# Mutating a minibinder against protein yqjC

The target is protein yqjC from Burkholderiaceae.

Target sequence: MRRILAAATLSVLATSAFANANSDTCQQKQDKISQQIEYARAHGNTAQVRGLQTALDQTRKNCSDASLEKRRQHRITQAQAKVESREADLKKAQDKNDSPKKIASRQRKLDEAREELKRAQEPVSP

Starting binder sequence: MKEKLTFKEFMEKLIAKQAPLFEKVDKNPGMSAKKALKEMAKVLEELKEELKDVLTEQQKRYLFEYKSDLEEDASHAQ

Predicted starting complex, target first:
């Protein structure tokens, strides 16, 4: 029973990783998980290897390309919300006449959020 | 003027940074999935800050998307 709970948590930590983030298709997701297994084996972390192996098995059974696209669209929505939040933070700092250092910090955070949104909207490389 | 990480170097640093949390979860089976996912999101943010001057754009995308997926999964977890 304790091993079953640990295995499920290890799998969840591993499944979200590179596989979703850099994959348009379930085959790409499987390939990325397999690659991560090899790096984890080389590092010697057996718990990480087990989590990744379970994630690979679950992906083979359960992944659909439609679910990957839904997750990609969700990340785009989140990135847009972050841009809006950083725009509001910058405007607030300007309206309060905060220091030039603080305004520059808010601008840098906004620039970073905009770059994240741009990256999230780009297609995944084959 | 810093050199960017190769994909191999990035993966090695990522795997090494994550390993303690995987060990912690394995040794503490009562740890909630929601807590483990949130701790992993923090691990990725720490890694991003440690490597901020050497990450490629693709590596930054990987960390952003991974963190976003962890937070989404945590919102559904126990």

All structures and binding effects here are computed rather than measured, and only experiments could confirm them.

## Trial 1: Met11Val + Ala19Thr

Is the Met11Val + Ala19Thr variant a weaker or stronger partner for the target? Weaker, by prediction, so the starting design remains the running best.

In the binder's first helix, Met11 lies against target Gln36 and Tyr39, while the shorter valine reaches only Tyr39. Binder Thr19 still touches and hydrogen-bonds to target Asn45, as alanine does through its backbone. Lost packing may be the cost, though both new side chains are also β-branched, which tends to suit helices poorly.

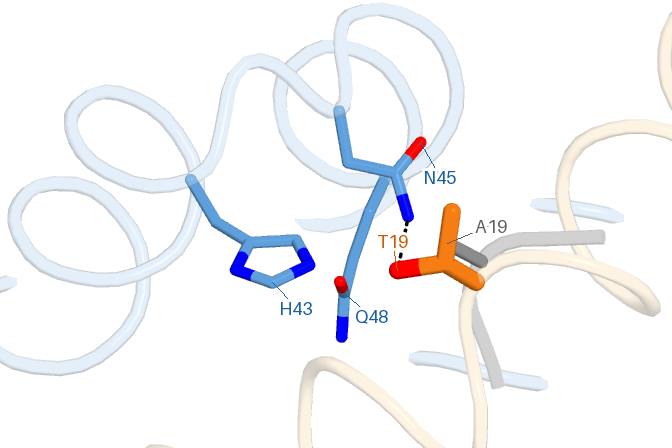
Ala19Thr with target His43, Asn45 and Gln48, showing the old side chain in gray, the new in orange and target residues in blue. Only one of the repeated predictions is pictured each time, with dashes for its possible hydrogen bonds; the text goes by what most predictions agree on, which may be fewer bonds.

## Trial 2: Ile15Lys + Lys48Asn + Tyr62Gln

Is binding impaired by Ile15Lys + Lys48Asn + Tyr62Gln? Yes, predicted binding is severely impaired, and the mutations are dropped.

Binder Ile15, in the first helix, nestles among target Tyr39, His43 and Gln48, whereas binder Lys48 and Tyr62, in the second and third helices, only graze the target. Putting a charge in place of that packed isoleucine is a plausible cause, but the variant cannot be placed reliably on the target, so its contacts are unknown.

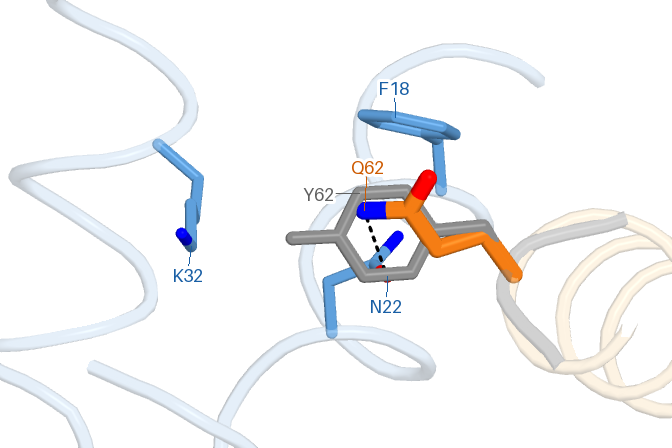
Tyr62Gln with target Phe18, Asn22 and Lys32.

## Trial 3: Tyr66Ile

Does Tyr66Ile favour binding or disfavour it? It favours modelled binding, and this variant becomes the running best.

In the binder's third helix, Tyr66 rests against target Ser16 and Ala17. Isoleucine keeps only Ala17, but nearby binder Phe64 gains contact with target Arg75 and Ala120. A smaller nonpolar side chain may let the helix settle more snugly, outweighing a lost hydrogen bond between binder Gln18 and target Gln48.

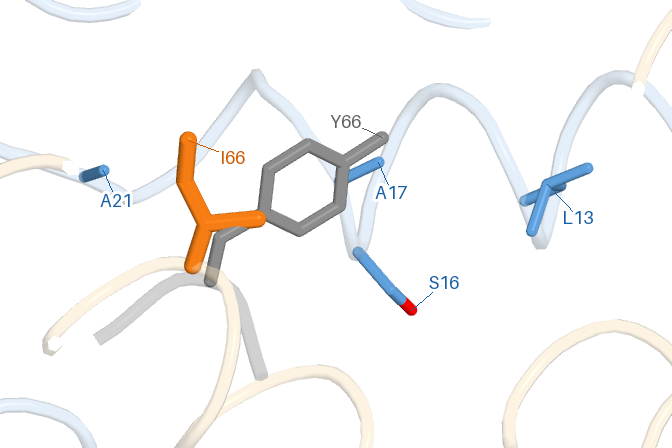
Tyr66Ile with target Leu13, Ser16, Ala17 and Ala21.

## Trial 4: Ala16Pro

Is the Ala16Pro variant a weaker or stronger partner? Apparently neither in the prediction, so alanine stays.

Either residue at this first-helix position just brushes target His43. Proline usually strains a helix, and binder Ala19 does lose its backbone hydrogen bond to target Asn45. A new contact between binder Leu21 and target Leu13 may help offset this and other losses.

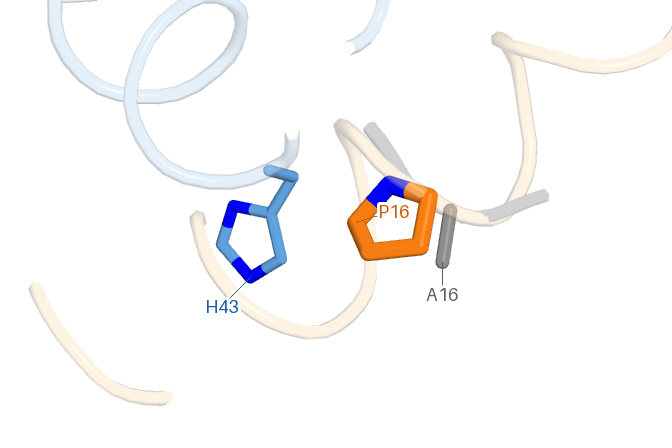
Ala16Pro with target His43.

## Trial 5: Asp26Glu + Arg61Gln + Glu72Tyr

Is binding impaired by Asp26Glu + Arg61Gln + Glu72Tyr? No, computed binding is roughly preserved, and the running best stands.

In the binder's first helix, Glu26 keeps aspartate's salt bridge to target Arg50. In the third, Gln61 removes a positive charge near target Arg72 and hydrogen-bonds to the target backbone at Glu116 instead of Glu122 and Pro123. Binder Tyr72 exchanges a hydrogen bond for extra packing. These changes may each be small, or they may cancel.

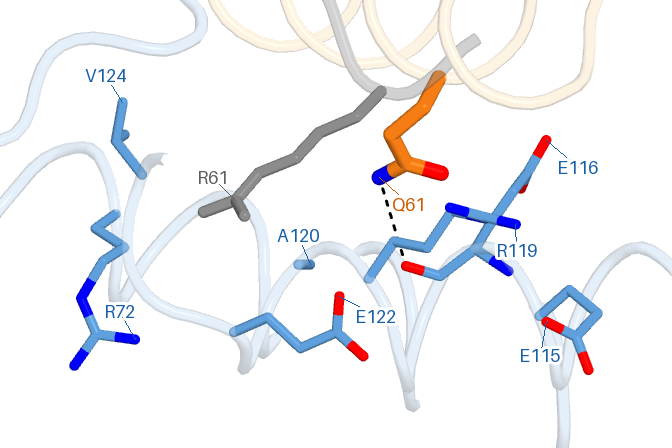
Arg61Gln with target Arg72, Glu116, Arg119, Glu122 and Val124.

## Trial 6: Glu72Tyr

Does Glu72Tyr alone favour binding or disfavour it? Neither, the prediction suggests, and it is not adopted in this trial.

Binder Glu72 touches target His74 and hydrogen-bonds to it. Tyrosine gives up that bond but lies against both His74 and target Arg71. The broader aromatic surface seems to be worth about as much as the polar bond it replaces.

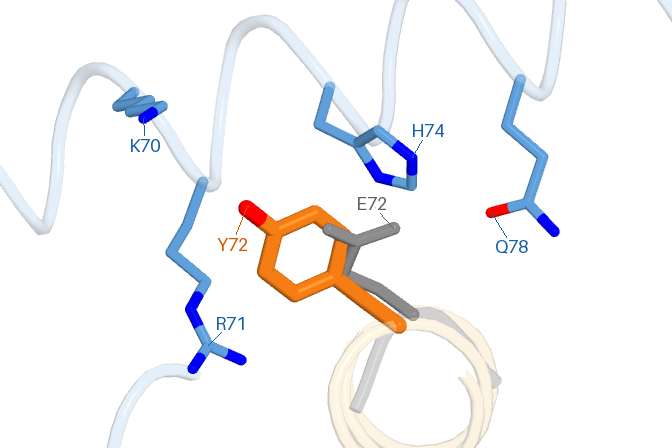
Glu72Tyr with target Lys70, Arg71, His74 and Gln78.

## Trial 7: Asp26Arg + Gln58Glu

Is the Asp26Arg + Gln58Glu variant a weaker or stronger partner? Weaker, as modelled, so neither mutation is kept.

Binder Asp26 pairs with target Arg50 and touches target Leu10 and Ala47. Arginine retains only the Ala47 contact. Binder position 58, in the third helix, skims target Asn22 before and after. The broken salt bridge is therefore the likelier cause, although the mutations are not tested separately.

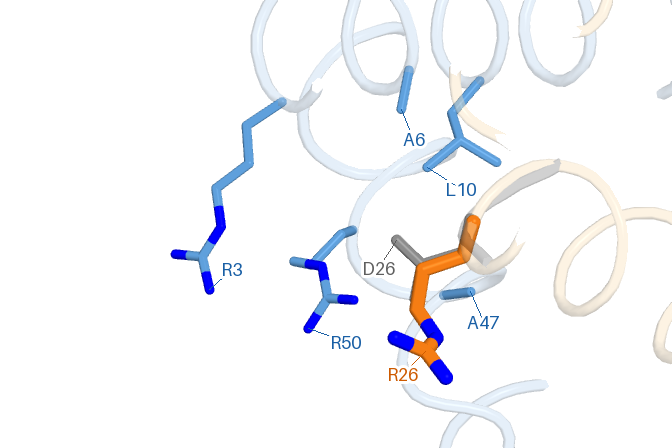
Asp26Arg with target Leu10, Ala47 and Arg50.

## Trial 8: Lys52His + Glu71Thr + Glu72Tyr

Is binding impaired by Lys52His + Glu71Thr + Glu72Tyr? Not at all; it is predicted to be enhanced, and all three enter the running best.

In a binder loop, Lys52 has no lasting partner, but histidine leans on target Arg108. In the third helix, Glu71 hardly reaches target Gln78, whereas threonine hydrogen-bonds to both Gln78 and His74. Binder Tyr72 spreads beyond glutamate's partner, target His74, to Lys70 and Arg71, and makes a backbone hydrogen bond to His74.

The binder also repositions, bringing its Phe22 against target Gly51 and its Glu45 into a salt bridge with target Lys82. Since Glu72Tyr alone changes little, the gain probably needs at least one of the other mutations.

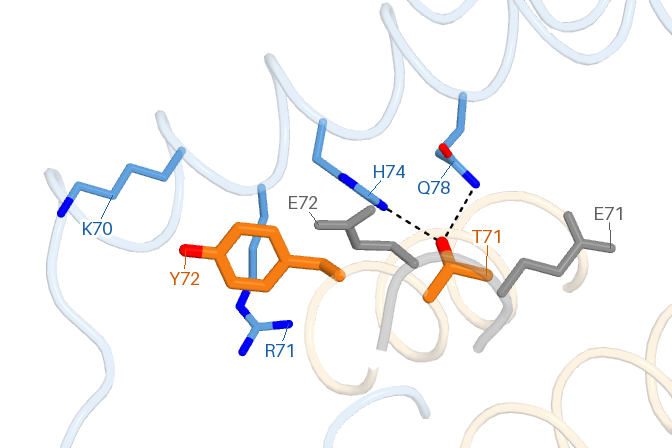
Glu72Tyr and Glu71Thr with target Lys70, Arg71, His74 and Gln78.

## Trial 9: Ile66Lys

Does Ile66Lys favour binding or disfavour it? It strongly disfavours computed binding, so isoleucine stays.

Binder Ile66 now makes a hydrophobic contact with target Leu13. Lysine lies against target Ala17 and Phe18 instead, and the binder moves, losing its recent contacts with target Gly51 and Lys82. These nonpolar neighbours offer lysine no countercharge, which may explain the disruption.

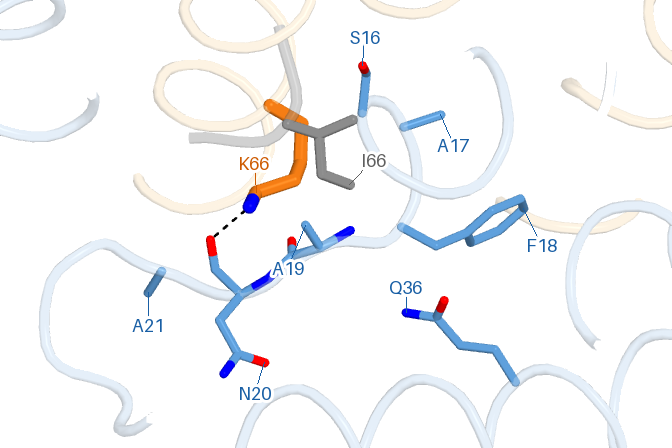
Ile66Lys with target Ser16, Ala17, Phe18 and Gln36.

## Trial 10: Met40Arg + Arg61Gln

Is the Met40Arg + Arg61Gln variant a weaker or stronger partner? Stronger, it appears from the prediction, and it becomes the running best.

Binder Arg61 sits against target Arg119, placing two positive charges together, while neutral glutamine hydrogen-bonds to it. In the binder's second helix, Met40 has no consistent contact and Arg40 only grazes target Gln36 and Leu52. Relieved repulsion is an appealing explanation, but Arg61Gln is never tested alone, and the trial 5 combination containing it brings no gain in the earlier pose.

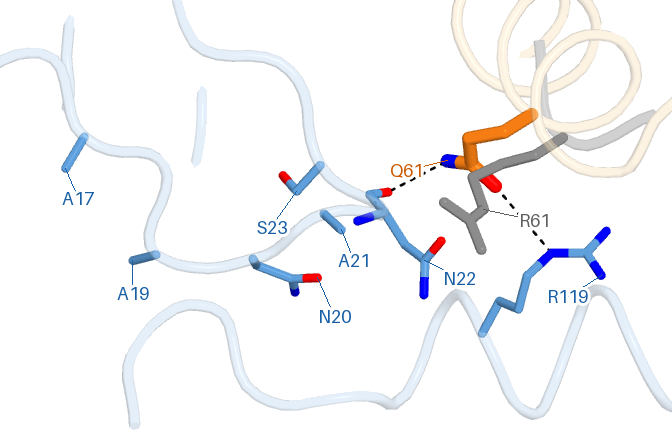
Arg61Gln with target Ala21, Asn22 and Arg119.

## Trial 11: Phe22Gln + Asp26Glu + Asp69Glu

Is binding impaired by Phe22Gln + Asp26Glu + Asp69Glu? Yes, modelled binding falls sharply, and the running best is unchanged.

Binder Phe22, in the first helix, covers target Gln48, Gly51 and Leu52, whereas glutamine makes only faint contacts and the binder shifts. Both lengthened acids keep their salt bridges: binder Glu26 to target Arg50, and third-helix Glu69 to target Lys29 and Arg71. This points toward the lost aromatic packing, though the longer acids could also disturb the fit.

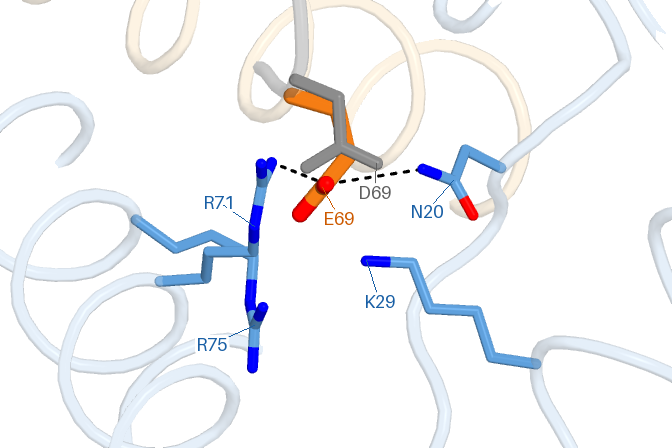
Asp69Glu with target Asn20, Lys29, Arg71 and Arg75.

## Trial 12: Glu12Asp + Asp69Ala

Does Glu12Asp + Asp69Ala favour binding or disfavour it? It is predicted to disfavour it heavily, and both mutations are discarded.

Alanine at binder position 69 cannot form aspartate's salt bridges to target Lys29 and Arg71. In the first helix, shortening Glu12 to aspartate nearly removes its contact with target Tyr39, and the binder sits differently overall. Losing the charge pairs probably matters, but the effects cannot be separated.

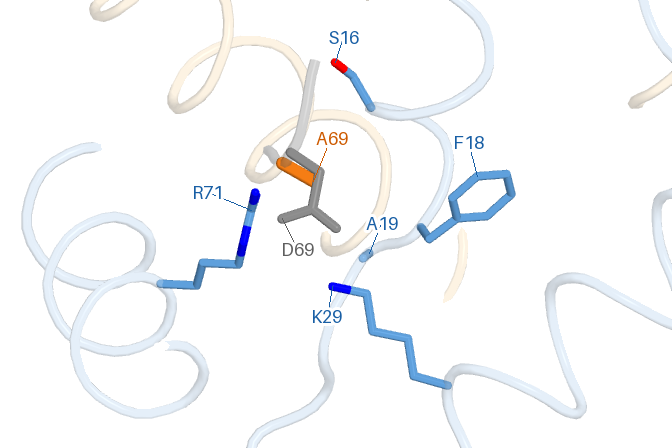
Asp69Ala with target Ser16, Lys29 and Arg71.

## Trial 13: Arg40Leu + Lys48Glu + Thr71Tyr

Is the Arg40Leu + Lys48Glu + Thr71Tyr variant a weaker or stronger partner? Much weaker, as computed, so the running best holds.

Binder Lys48 now forms salt bridges with target Glu112 and Glu116, acids that a glutamate would be expected to repel. Bulky tyrosine forfeits binder Thr71's hydrogen bond to target His74, and leucine loses the light contacts of binder Arg40. The pose changes and none of the new residues engages the target consistently, so several losses may add up.

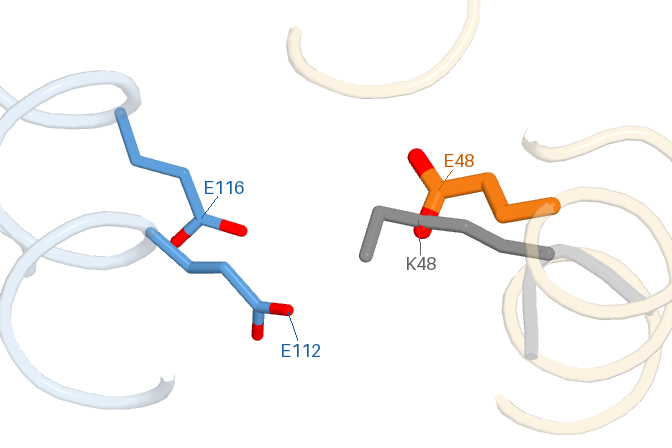
Lys48Glu with target Glu112 and Glu116.

## Trial 14: Met11Leu

Is binding impaired by Met11Leu? No, it is expected to be about the same, and methionine is retained.

Binder Met11 contacts target Gln35, Gln36 and Tyr39. Leucine misses Gln36 but holds the others, and binder Lys8 gains contact with Tyr39. A hydrophobic side chain of similar size seems sufficient, which cautions against blaming trial 1 solely on losing target Gln36.

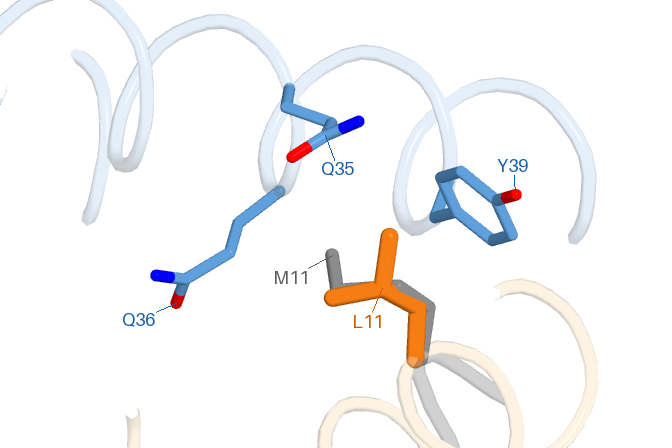
Met11Leu with target Gln35, Gln36 and Tyr39.

## Trial 15: Arg40Ile + Lys48Val + Asp69Asn

Does Arg40Ile + Lys48Val + Asp69Asn favour binding or disfavour it? It greatly disfavours predicted binding, and nothing is carried forward.

Binder Val48 loses the salt bridges to target Glu112 and Glu116, and binder Asn69 loses those to target Lys29 and Arg71. In the altered pose, asparagine hydrogen-bonds to target Asn20, Arg71 and the Phe18 backbone, while binder Ile40 trades arginine's faint contacts for target Leu13. These neutral contacts apparently cannot replace the charge pairs.

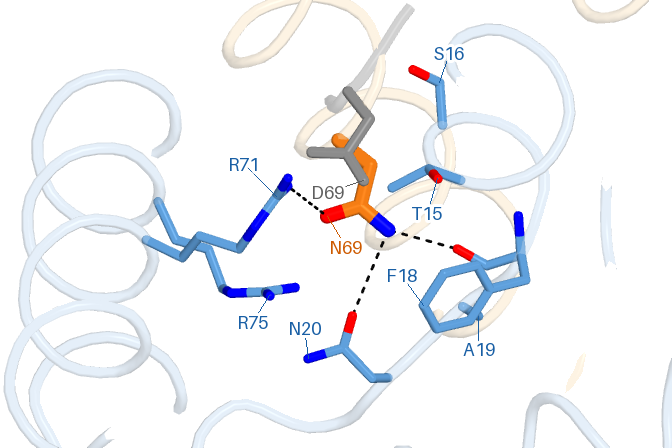
Asp69Asn with target Ser16, Phe18, Asn20 and Arg71.

## Trial 16: Gln18Met

Is the Gln18Met variant a weaker or stronger partner? Apparently neither, as modelled, so glutamine stays.

Binder Gln18, in the first helix, only skims target Gln36 and Gln48, and methionine skims Gln48 alone. Elsewhere, binder Phe22 gains target Ala47 while binder Ser68 loses a backbone hydrogen bond to target His74. The mutated position seems too peripheral to matter much.

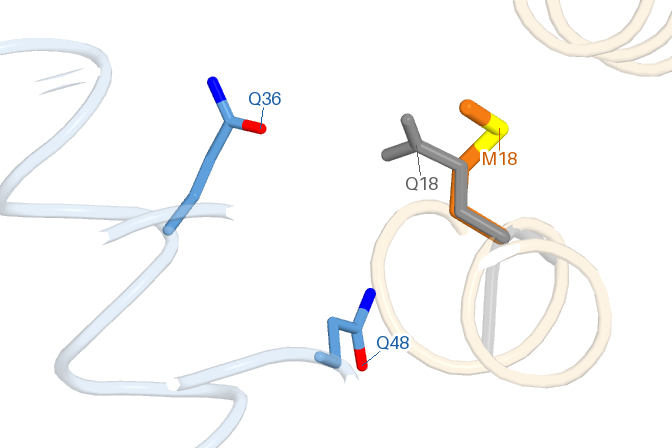
Gln18Met with target Gln36 and Gln48.

## Trial 17: Glu23Ala

Is binding impaired by Glu23Ala? No, predicted binding is essentially preserved, and the running best stays.

Glutamate and alanine at this first-helix position both make only glancing contact with target Ala47. With no salt bridge to the target at stake, trimming the side chain seems to cost little.

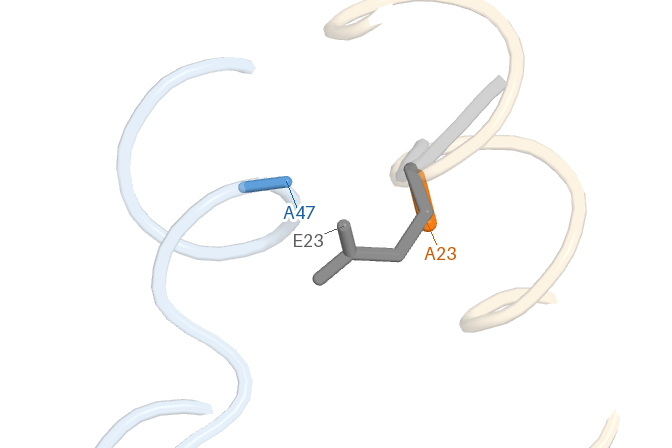
Glu23Ala with target Ala47.

## The final design

The overall best is the trial 10 variant, carrying Met40Arg + Lys52His + Arg61Gln + Tyr66Ile + Glu71Thr + Glu72Tyr. It is predicted to bind far better than the start, with a confidently modelled interface.

Final binder sequence: MKEKLTFKEFMEKLIAKQAPLFEKVDKNPGMSAKKALKERAKVLEELKEELHDVLTEQQKQYLFEIKSDLTYDASHAQ

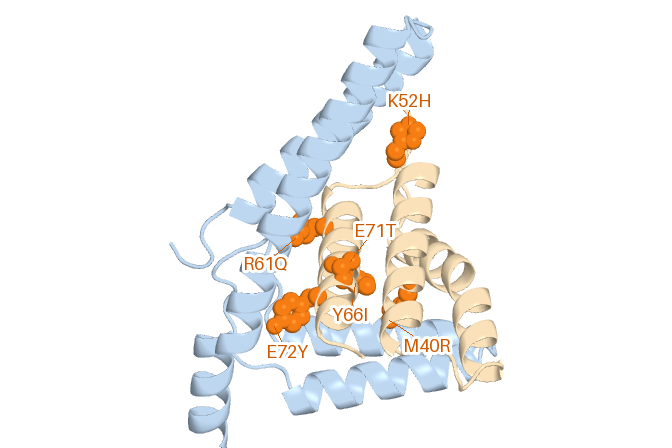
The whole final complex, with the target pale blue, the binder pale orange and side chains that differ from the start as orange spheres.

## What this target wants from a binder

Along the binder's first helix, the predictions favour hydrophobic packing: methionine or leucine at 11 and isoleucine at 15 against target Tyr39, and phenylalanine at 22 over target Gln48, Gly51 and Leu52. An acid at 26 complements target Arg50.

On the second helix and the following loop, they favour binder Glu45 facing target Lys82 and Arg86, binder Lys48 facing target Glu112 and Glu116, and binder His52 beside target Arg108.

On the third helix, they favour neutral glutamine at 61 beside target Arg119, nonpolar isoleucine at 66, aspartate at 69 pairing with target Lys29 and Arg71, and threonine at 71 with tyrosine at 72 around target His74. Only the gain from Tyr66Ile is isolated, and most other preferences are inferred from contacts and combined mutations.

The predictions argue against lysine at binder position 66 and, less directly, against polar replacements at 15 or 22, charge reversal at 26, and losing the positive charge at 48 or the negative charge at 69. The mutations tried at the lightly engaged positions 16, 18 and 23 make little predicted difference.